Nanobody recognition of a bacterial holo-[acyl-carrier-protein] synthase

The target is a bacterial holo-[acyl-carrier-protein] synthase, the enzyme that attaches the phosphopantetheine arm to acyl carrier protein.

The target sequence is: MIKSGLSIVETKEIETLKPLEKFFTKSEIEESKRKIQSLAGKLAGKKSFLIAAGINNVDILNKIEIKKRSSGKPYIKINDFSIKKNLEEKCISISISHIEKFAVAFCLIYDKKETGIP

The binder is a nanobody whose starting sequence is: QVQLQESGGGLVQAGGSLRLSCAKSGRYSIFSAMGWFRQAPGKEREFVAAIRKIDGSTNYADSVKGRFTILRDKGMNTAYLQMNSLEPEDTAVYYCAASFDLSLNEEYFGFWGQGTQVTVSS

In silico complex, binder last:
């Protein structure tokens, strides 16, 4: 089974999120240098994940984190135990793009098979 | 946790007006859209109106066009439904809802209030 989520965030919306620590981890705030484009990308990624996972609780936004692999590809680190347990047998793929004053993110959640069978 | 609370419902005579309000608890708003839905006894819940945060664009059910107006404050912490020229057929429980999605499709509204009763007498 494949689930997906799409989110678009206007970068200036970040200016309304106070305090930032309720929406982002300390690591995300430091890595972004508090730049609104970077934070918008992280928020779009996290919202797309919540949509794909069917999670209707926004209070966990600072308990999930958008990180980057050495390749630059984003991924989500889940620090909430309940969510992590529910998704332990799933693969999560996130892509993030920026277009002028917007950040766009797409998330897929699907079953991983060791044999690679679809 | 974000909570949606409706107010402004009640009993009104046909031809009358009501204004519904929906407030989000706290001052956090990450929703991309807010909307109003209604459910009459024994019927499926139906879309009434929605407003998008990013550009303020609106969408209305055909049954309420010209009579109902959806409004919001700047931060979309409060949404309103101005209901004019009310008819007995508008009698229903009215729900406020919110969505992360820019689409105004009802299937993407994941956050719901408890509802407020509107009764229009003939």

The site on the target combines strand residues, including S4, L6 and I8, with helical residues, including F23, L50, I51 and V58, and a loop around N56. Its charged side chains include E13, K22, K47 and D59. Residues are numbered sequentially along each chain, without an antibody numbering scheme.

All structures and binding effects described here are computed, and none has been measured. Each candidate is made from, and compared with, the best design so far, called the template.

In the first candidate, the CDR1 mutation I30G probably impairs binding. Neither the starting nanobody nor this variant can be placed reliably on the target, so no contact explains the difference. Glycine removes a hydrophobic side chain and frees the backbone, and either change could be costly. The starting design remains the template.

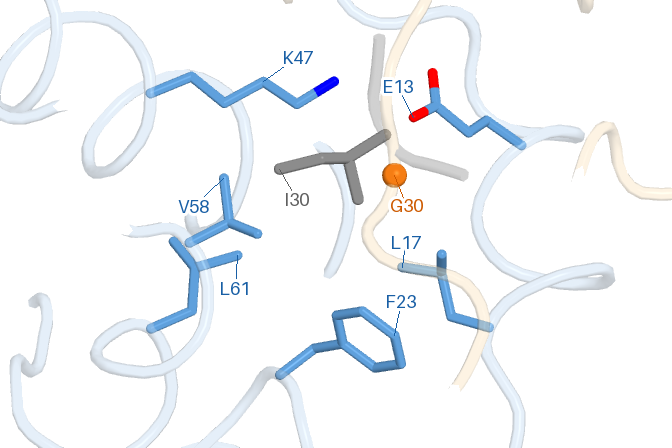
Binder mutation I30G, with the old side chain in gray, the new residue in orange, and target E13, L17, F23, K47, V58 and L61 in blue. Here and below, any dashes link polar atoms that lie close in one sampled model; the discussion ignores those that don't recur across predictions.

Upon the paired CDR3 mutations F100L and L102F, the complex is predicted to form far more readily. The nanobody now takes up a defined position, with its L100 against target L50, I51 and V58 and its F102 against target L6 and I8. Both new side chains meet aliphatic surfaces, where burial away from water should be favorable, although this candidate cannot divide the credit between them. It becomes the template.

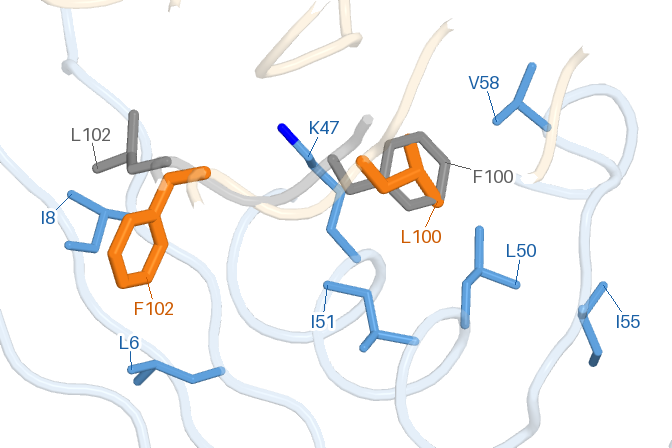
Binder mutations F100L and L102F with target L6, I8, K47, L50, I51, I55 and V58.

If F31L is engineered into CDR1, the target is expected to find the nanobody a tighter partner. Neither phenylalanine nor leucine makes a lasting contact from this position. Elsewhere, binder Q1 gains hydrogen bonds to the backbone of target N56 and V58, and binder R27 bonds to the backbone of target K22. The benefit therefore seems indirect, perhaps arising from how the loop settles. L31 is carried forward.

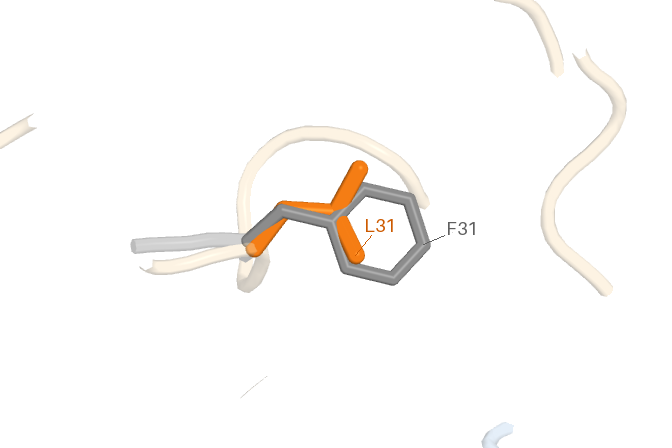
Binder mutation F31L, with no target residue near enough to be drawn.

In the L100F variant, modelled recognition of the target is much poorer. The restored phenylalanine still meets target L50, I51 and V58 and also reaches K47. However, binder Q1 loses its hydrogen bonds to target N56 and V58, and binder R27 no longer rests against target D59. This reversal isolates the value of leucine and suggests that the larger ring displaces neighboring parts of the interface. The template keeps L100.

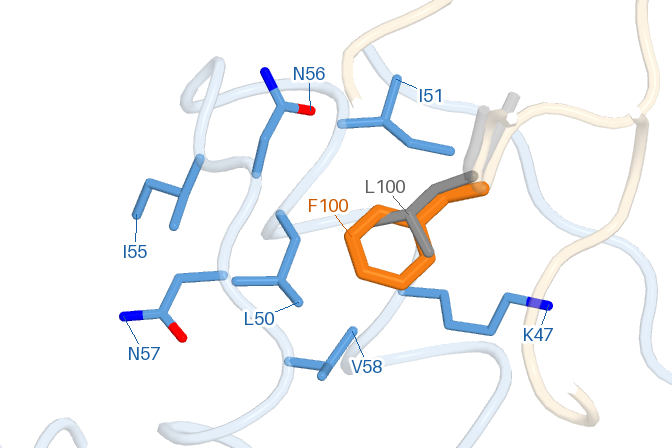
Binder mutation L100F with target K47, L50, I51 and I55 through V58.

Introduced into CDR3, F111V gives a predicted affinity that is severely compromised. In the template, F111 lies against target N56 and V58, whereas with valine the nanobody has no dependable placement at all. A short, branched side chain plausibly cannot cover the surface that the ring spans. F111 stays.

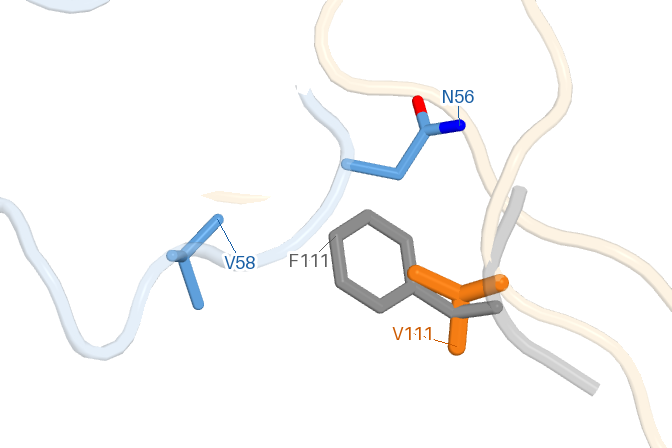
Binder mutation F111V with target N56 and V58.

Swap in S29F and the nanobody ends up a weaker binder in the prediction. The CDR1 serine only grazes target E13, T16 and L17, while phenylalanine settles against T16 alone. This partly polar stretch of helix may offer too little hydrophobic surface to bury a large ring. The mutation is dropped.

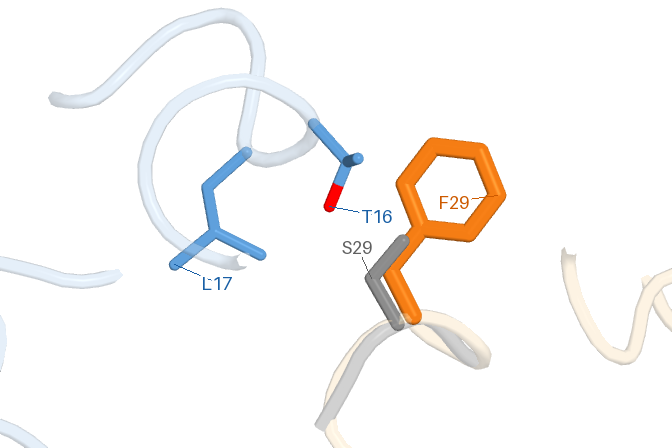
Binder mutation S29F with target T16 and L17.

Together, R27N in CDR1 and F111W in CDR3 probably impair binding. Binder R27 lies along target K22, F23, V58 and D59, bonding to the K22 backbone and forming a salt bridge with D59. The shorter, neutral asparagine manages only contact with F23 and a hydrogen bond to D59. Tryptophan preserves the packing against target N56 and V58, but binder Q1 loses its bond to V58. The missing salt bridge is a plausible cost, though the mutations are not separated. Neither is kept.

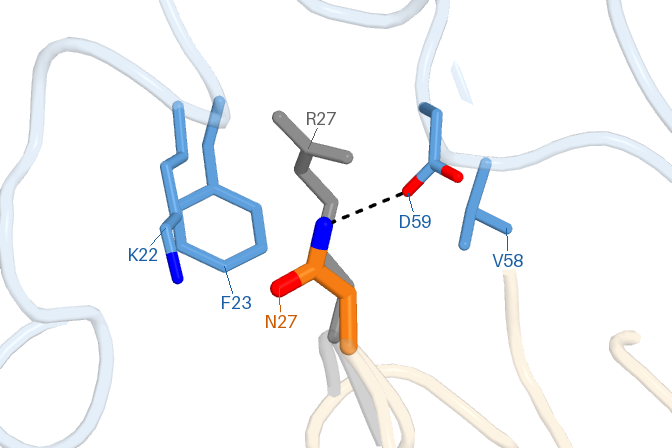
Binder mutation R27N with target K22, F23, V58 and D59.

Upon D101E in CDR3, the complex is expected to form less readily. Both acids contact target I51, but with glutamate the adjacent binder F102 loses its contact with target L6. Since the charge is the same, the extra methylene group may be what unsettles the neighboring ring. The template retains D101.

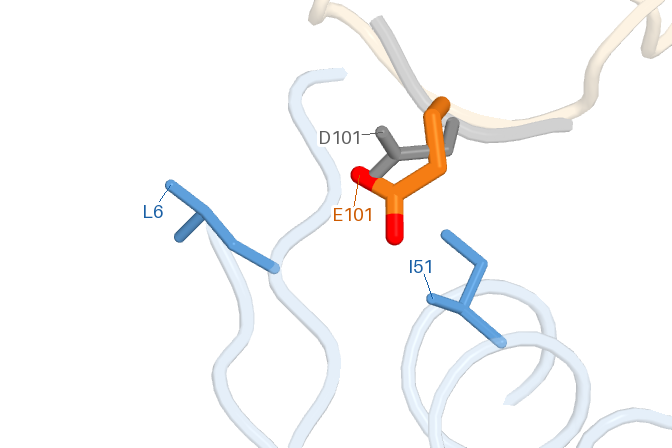
Binder mutation D101E with target L6 and I51.

If G110R and F111Y are built into CDR3, the target is predicted to find the nanobody a looser partner. Where glycine only brushes target N56, arginine packs against it and bonds to the backbone of target I51. Tyrosine keeps the contact with N56 and bonds to its backbone, but gives up target V58. Binder R27 gains a bond to the target D59 backbone, while binder Q1 loses its bonds to N56 and V58 and binder D101 leaves I51. The new polar contacts apparently fail to repay these losses, and the template is unchanged.

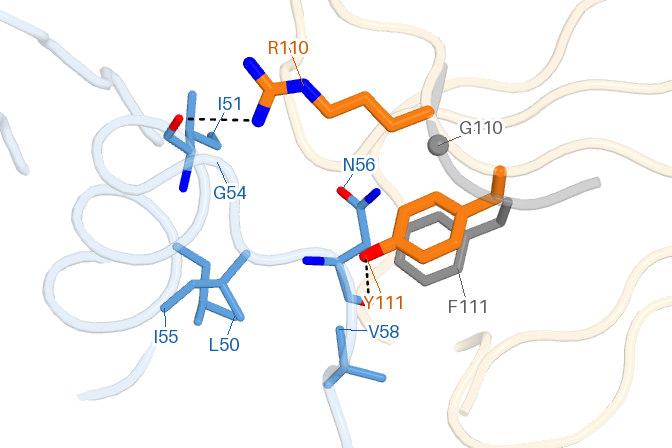
Binder mutations G110R and F111Y with target L50, I51, G54, I55, N56 and V58.

In the F111N variant, computed recognition is far poorer. Asparagine bonds to the backbone of target N56 but does not reproduce the ring's packing against N56 and V58. Binder Q1 exchanges its hydrogen bonds to those residues for contact with target D59, and binder I54 in CDR2 parts from target I8. A hydrogen bond seems a poor substitute for a broad nonpolar face here, and the candidate is set aside.

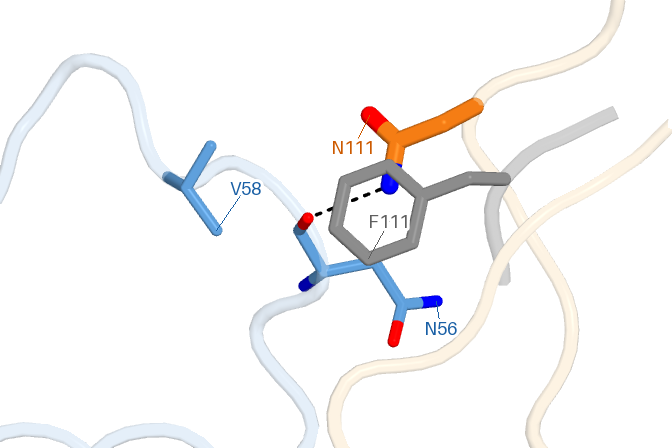
Binder mutation F111N with target N56 and V58.

Introduced into CDR3, Y108R gives an improved predicted affinity. Tyrosine has no persistent partner on the target, whereas arginine donates a hydrogen bond to the backbone of target S4 and lies against target I51. Its flexible aliphatic stem and polar tip appear well suited to a place where a hydrophobic side chain lies near an available backbone carbonyl. This candidate becomes the template.

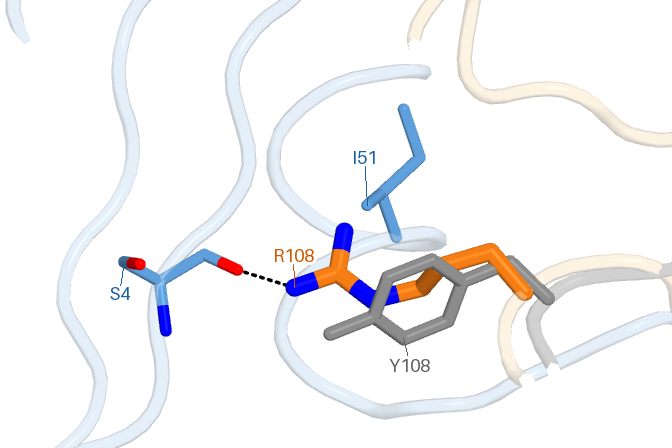
Binder mutation Y108R with target S4 and I51.

Swap L100F into this new template and the modelled nanobody ends up a much weaker binder. Phenylalanine touches target L50, I51 and V58 just as leucine does, and binder V2 gains contact with V58. Yet binder R27 loses its packing against target D59, and binder R108 against target I51. Again the ring seems to be accommodated at the expense of its surroundings, and L100 stays.

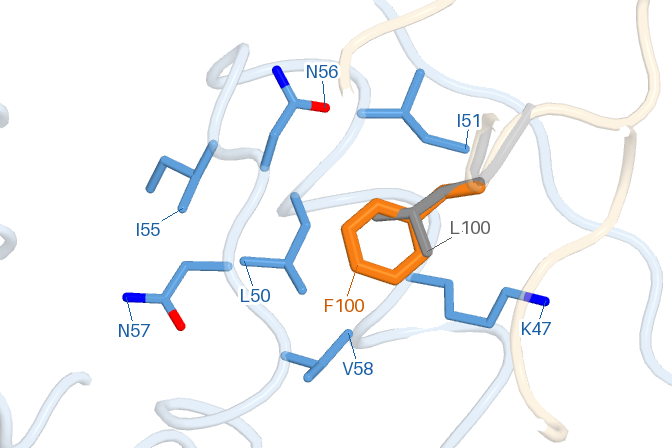
Binder mutation L100F with target K47, L50, I51 and I55 through V58.

The combination of G110L and F111I probably impairs binding severely. Binder L110 replaces glycine's glancing contact with packing against target G54 and a main-chain hydrogen bond to target N56. Binder I30 also reaches target L61, and binder R108 bonds to the target I51 backbone. Isoleucine at 111, however, loses target V58 and scarcely reaches N56. Removal of the ring is the likely cost, given the single mutations at 111, although a part for G110L cannot be excluded. Neither is adopted.

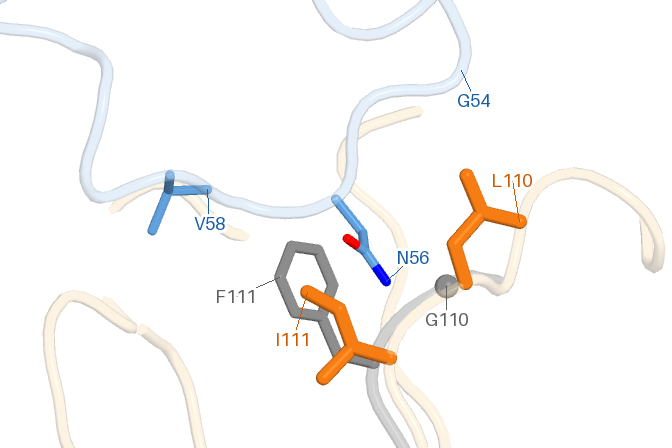
Binder mutations G110L and F111I with target G54, N56 and V58.

Upon L100R and G110D, the complex is predicted to form far less readily. In the template, L100 sits against target L50, I51 and V58 and G110 skims target N56, but the variant finds no well-defined position. Burying a charge in that hydrophobic patch would be expensive, though the aspartate may also contribute, and there are no reliable contacts to decide the matter. The template stands.

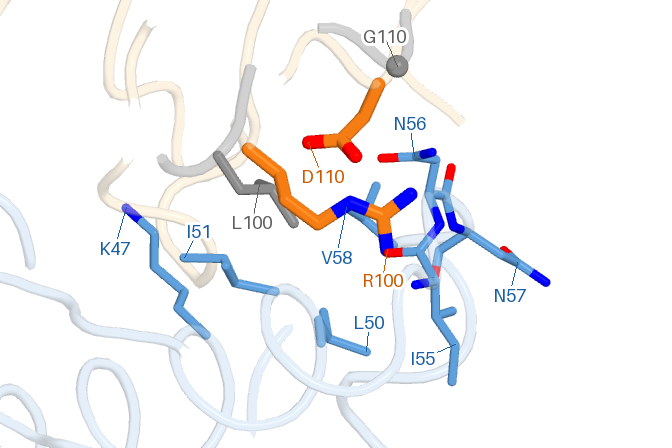
Binder mutations L100R and G110D laid onto the template's pose, with target K47, L50, I51 and I55 through V58.

If R27L and R108W are engineered into the nanobody, the target is expected to find it a looser partner. Leucine preserves the packing against target K22, F23 and V58 but loses D59 and its salt bridge. Tryptophan holds no stable contact, giving up target S4 and I51. Binder I30 gains packing against target K47 and binder K53 pairs with target E13, apparently without making up the difference. Either mutation could be responsible, and both arginines are retained.

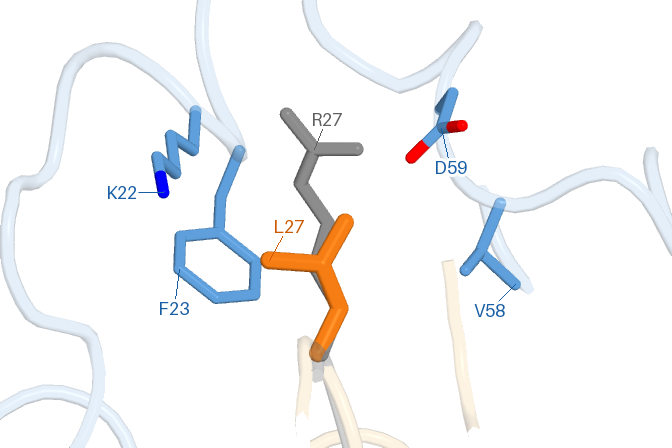
Binder mutation R27L with target K22, F23, V58 and D59.

In the F111V variant of the present template, predicted recognition is much poorer. This time the nanobody can be placed, showing that valine only grazes target N56 and misses V58. Binder Q1 loses its bonds to both, and binder R27 leaves V58. New contacts from binder Y28, I30 and K53 to target V58, K47 and E13, respectively, suggest a shifted interface that cannot compensate for the ring. F111 is kept.

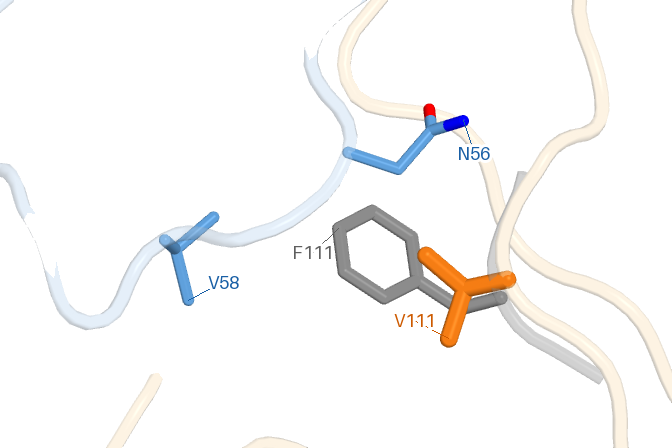
Binder mutation F111V with target N56 and V58.

Introduced together, L100F and F111L give a computed affinity that is greatly compromised. Phenylalanine at 100 keeps target I51 and V58 but trades L50 for K47 and N56, while leucine at 111 lets go of N56 and V58. Binder K53 pairs with target E13 and binder R108 bonds to the target I51 backbone, but binder Q1 loses its bonds to N56 and V58, and binder R27 leaves target K22. The ring and the leucine thus do not appear interchangeable, and the candidate is discarded.

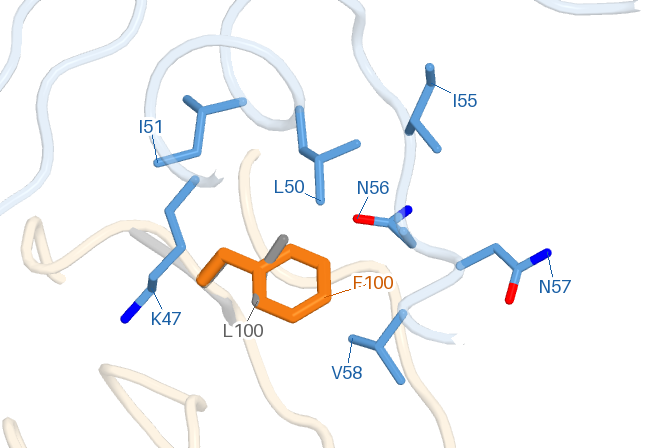
Binder mutation L100F with target K47, L50, I51 and I55 through V58.

The best design overall carries F31L, F100L, L102F and Y108R. It is predicted to bind far better than the starting nanobody, and its interface is modelled with confidence.

Its sequence is: QVQLQESGGGLVQAGGSLRLSCAKSGRYSILSAMGWFRQAPGKEREFVAAIRKIDGSTNYADSVKGRFTILRDKGMNTAYLQMNSLEPEDTAVYYCAASLDFSLNEERFGFWGQGTQVTVSS

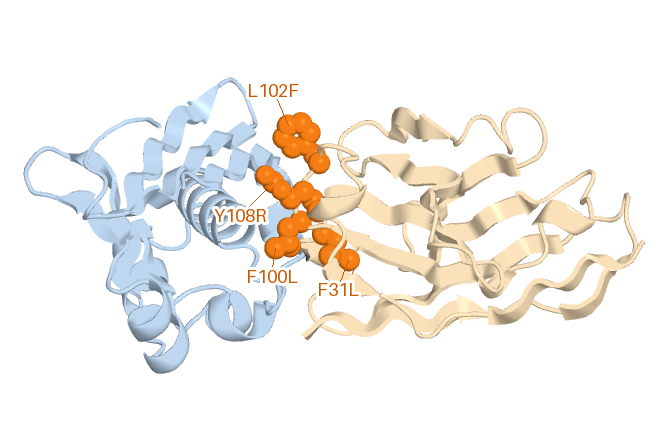
The whole final complex, with the target in pale blue, the binder in pale orange, and side chains that differ from the start as orange spheres.

For this target, the predictions favor a closely fitted hydrophobic center supplied by CDR3. The clearest preferences are leucine at binder position 100, against target L50, I51 and V58, and phenylalanine at 111, against target N56 and V58. Binder F102 extends the nonpolar surface to target L6 and I8, although its contribution is never isolated. Further packing comes from binder I30 on target F23, L43 and V58, and from binder I54 on target I8 and the target's own F102.

Around this center, the predictions favor side chains that combine packing with polar bonds: arginine at 108 for target S4 and I51 and, on the evidence of paired mutations only, arginine at 27 for target D59. Aspartate is preferred to glutamate at 101, and leucine to phenylalanine at 31, the latter without direct contact. Binder S32 bonds to target K47, and the framework residue Q1 makes hydrogen bonds to the target backbone at N56 and V58 that many poorer candidates lose.

The changes to avoid are a ring at binder position 100 or 29, glycine at 30, probably a charge at 100, and loss of the ring at 111. Candidates with another aromatic residue at 111 fall less far than those with none, but none matches its template. Added contacts alone are a poor guide, since predicted binding repeatedly declines when they come at the expense of the fit around L100 and F111.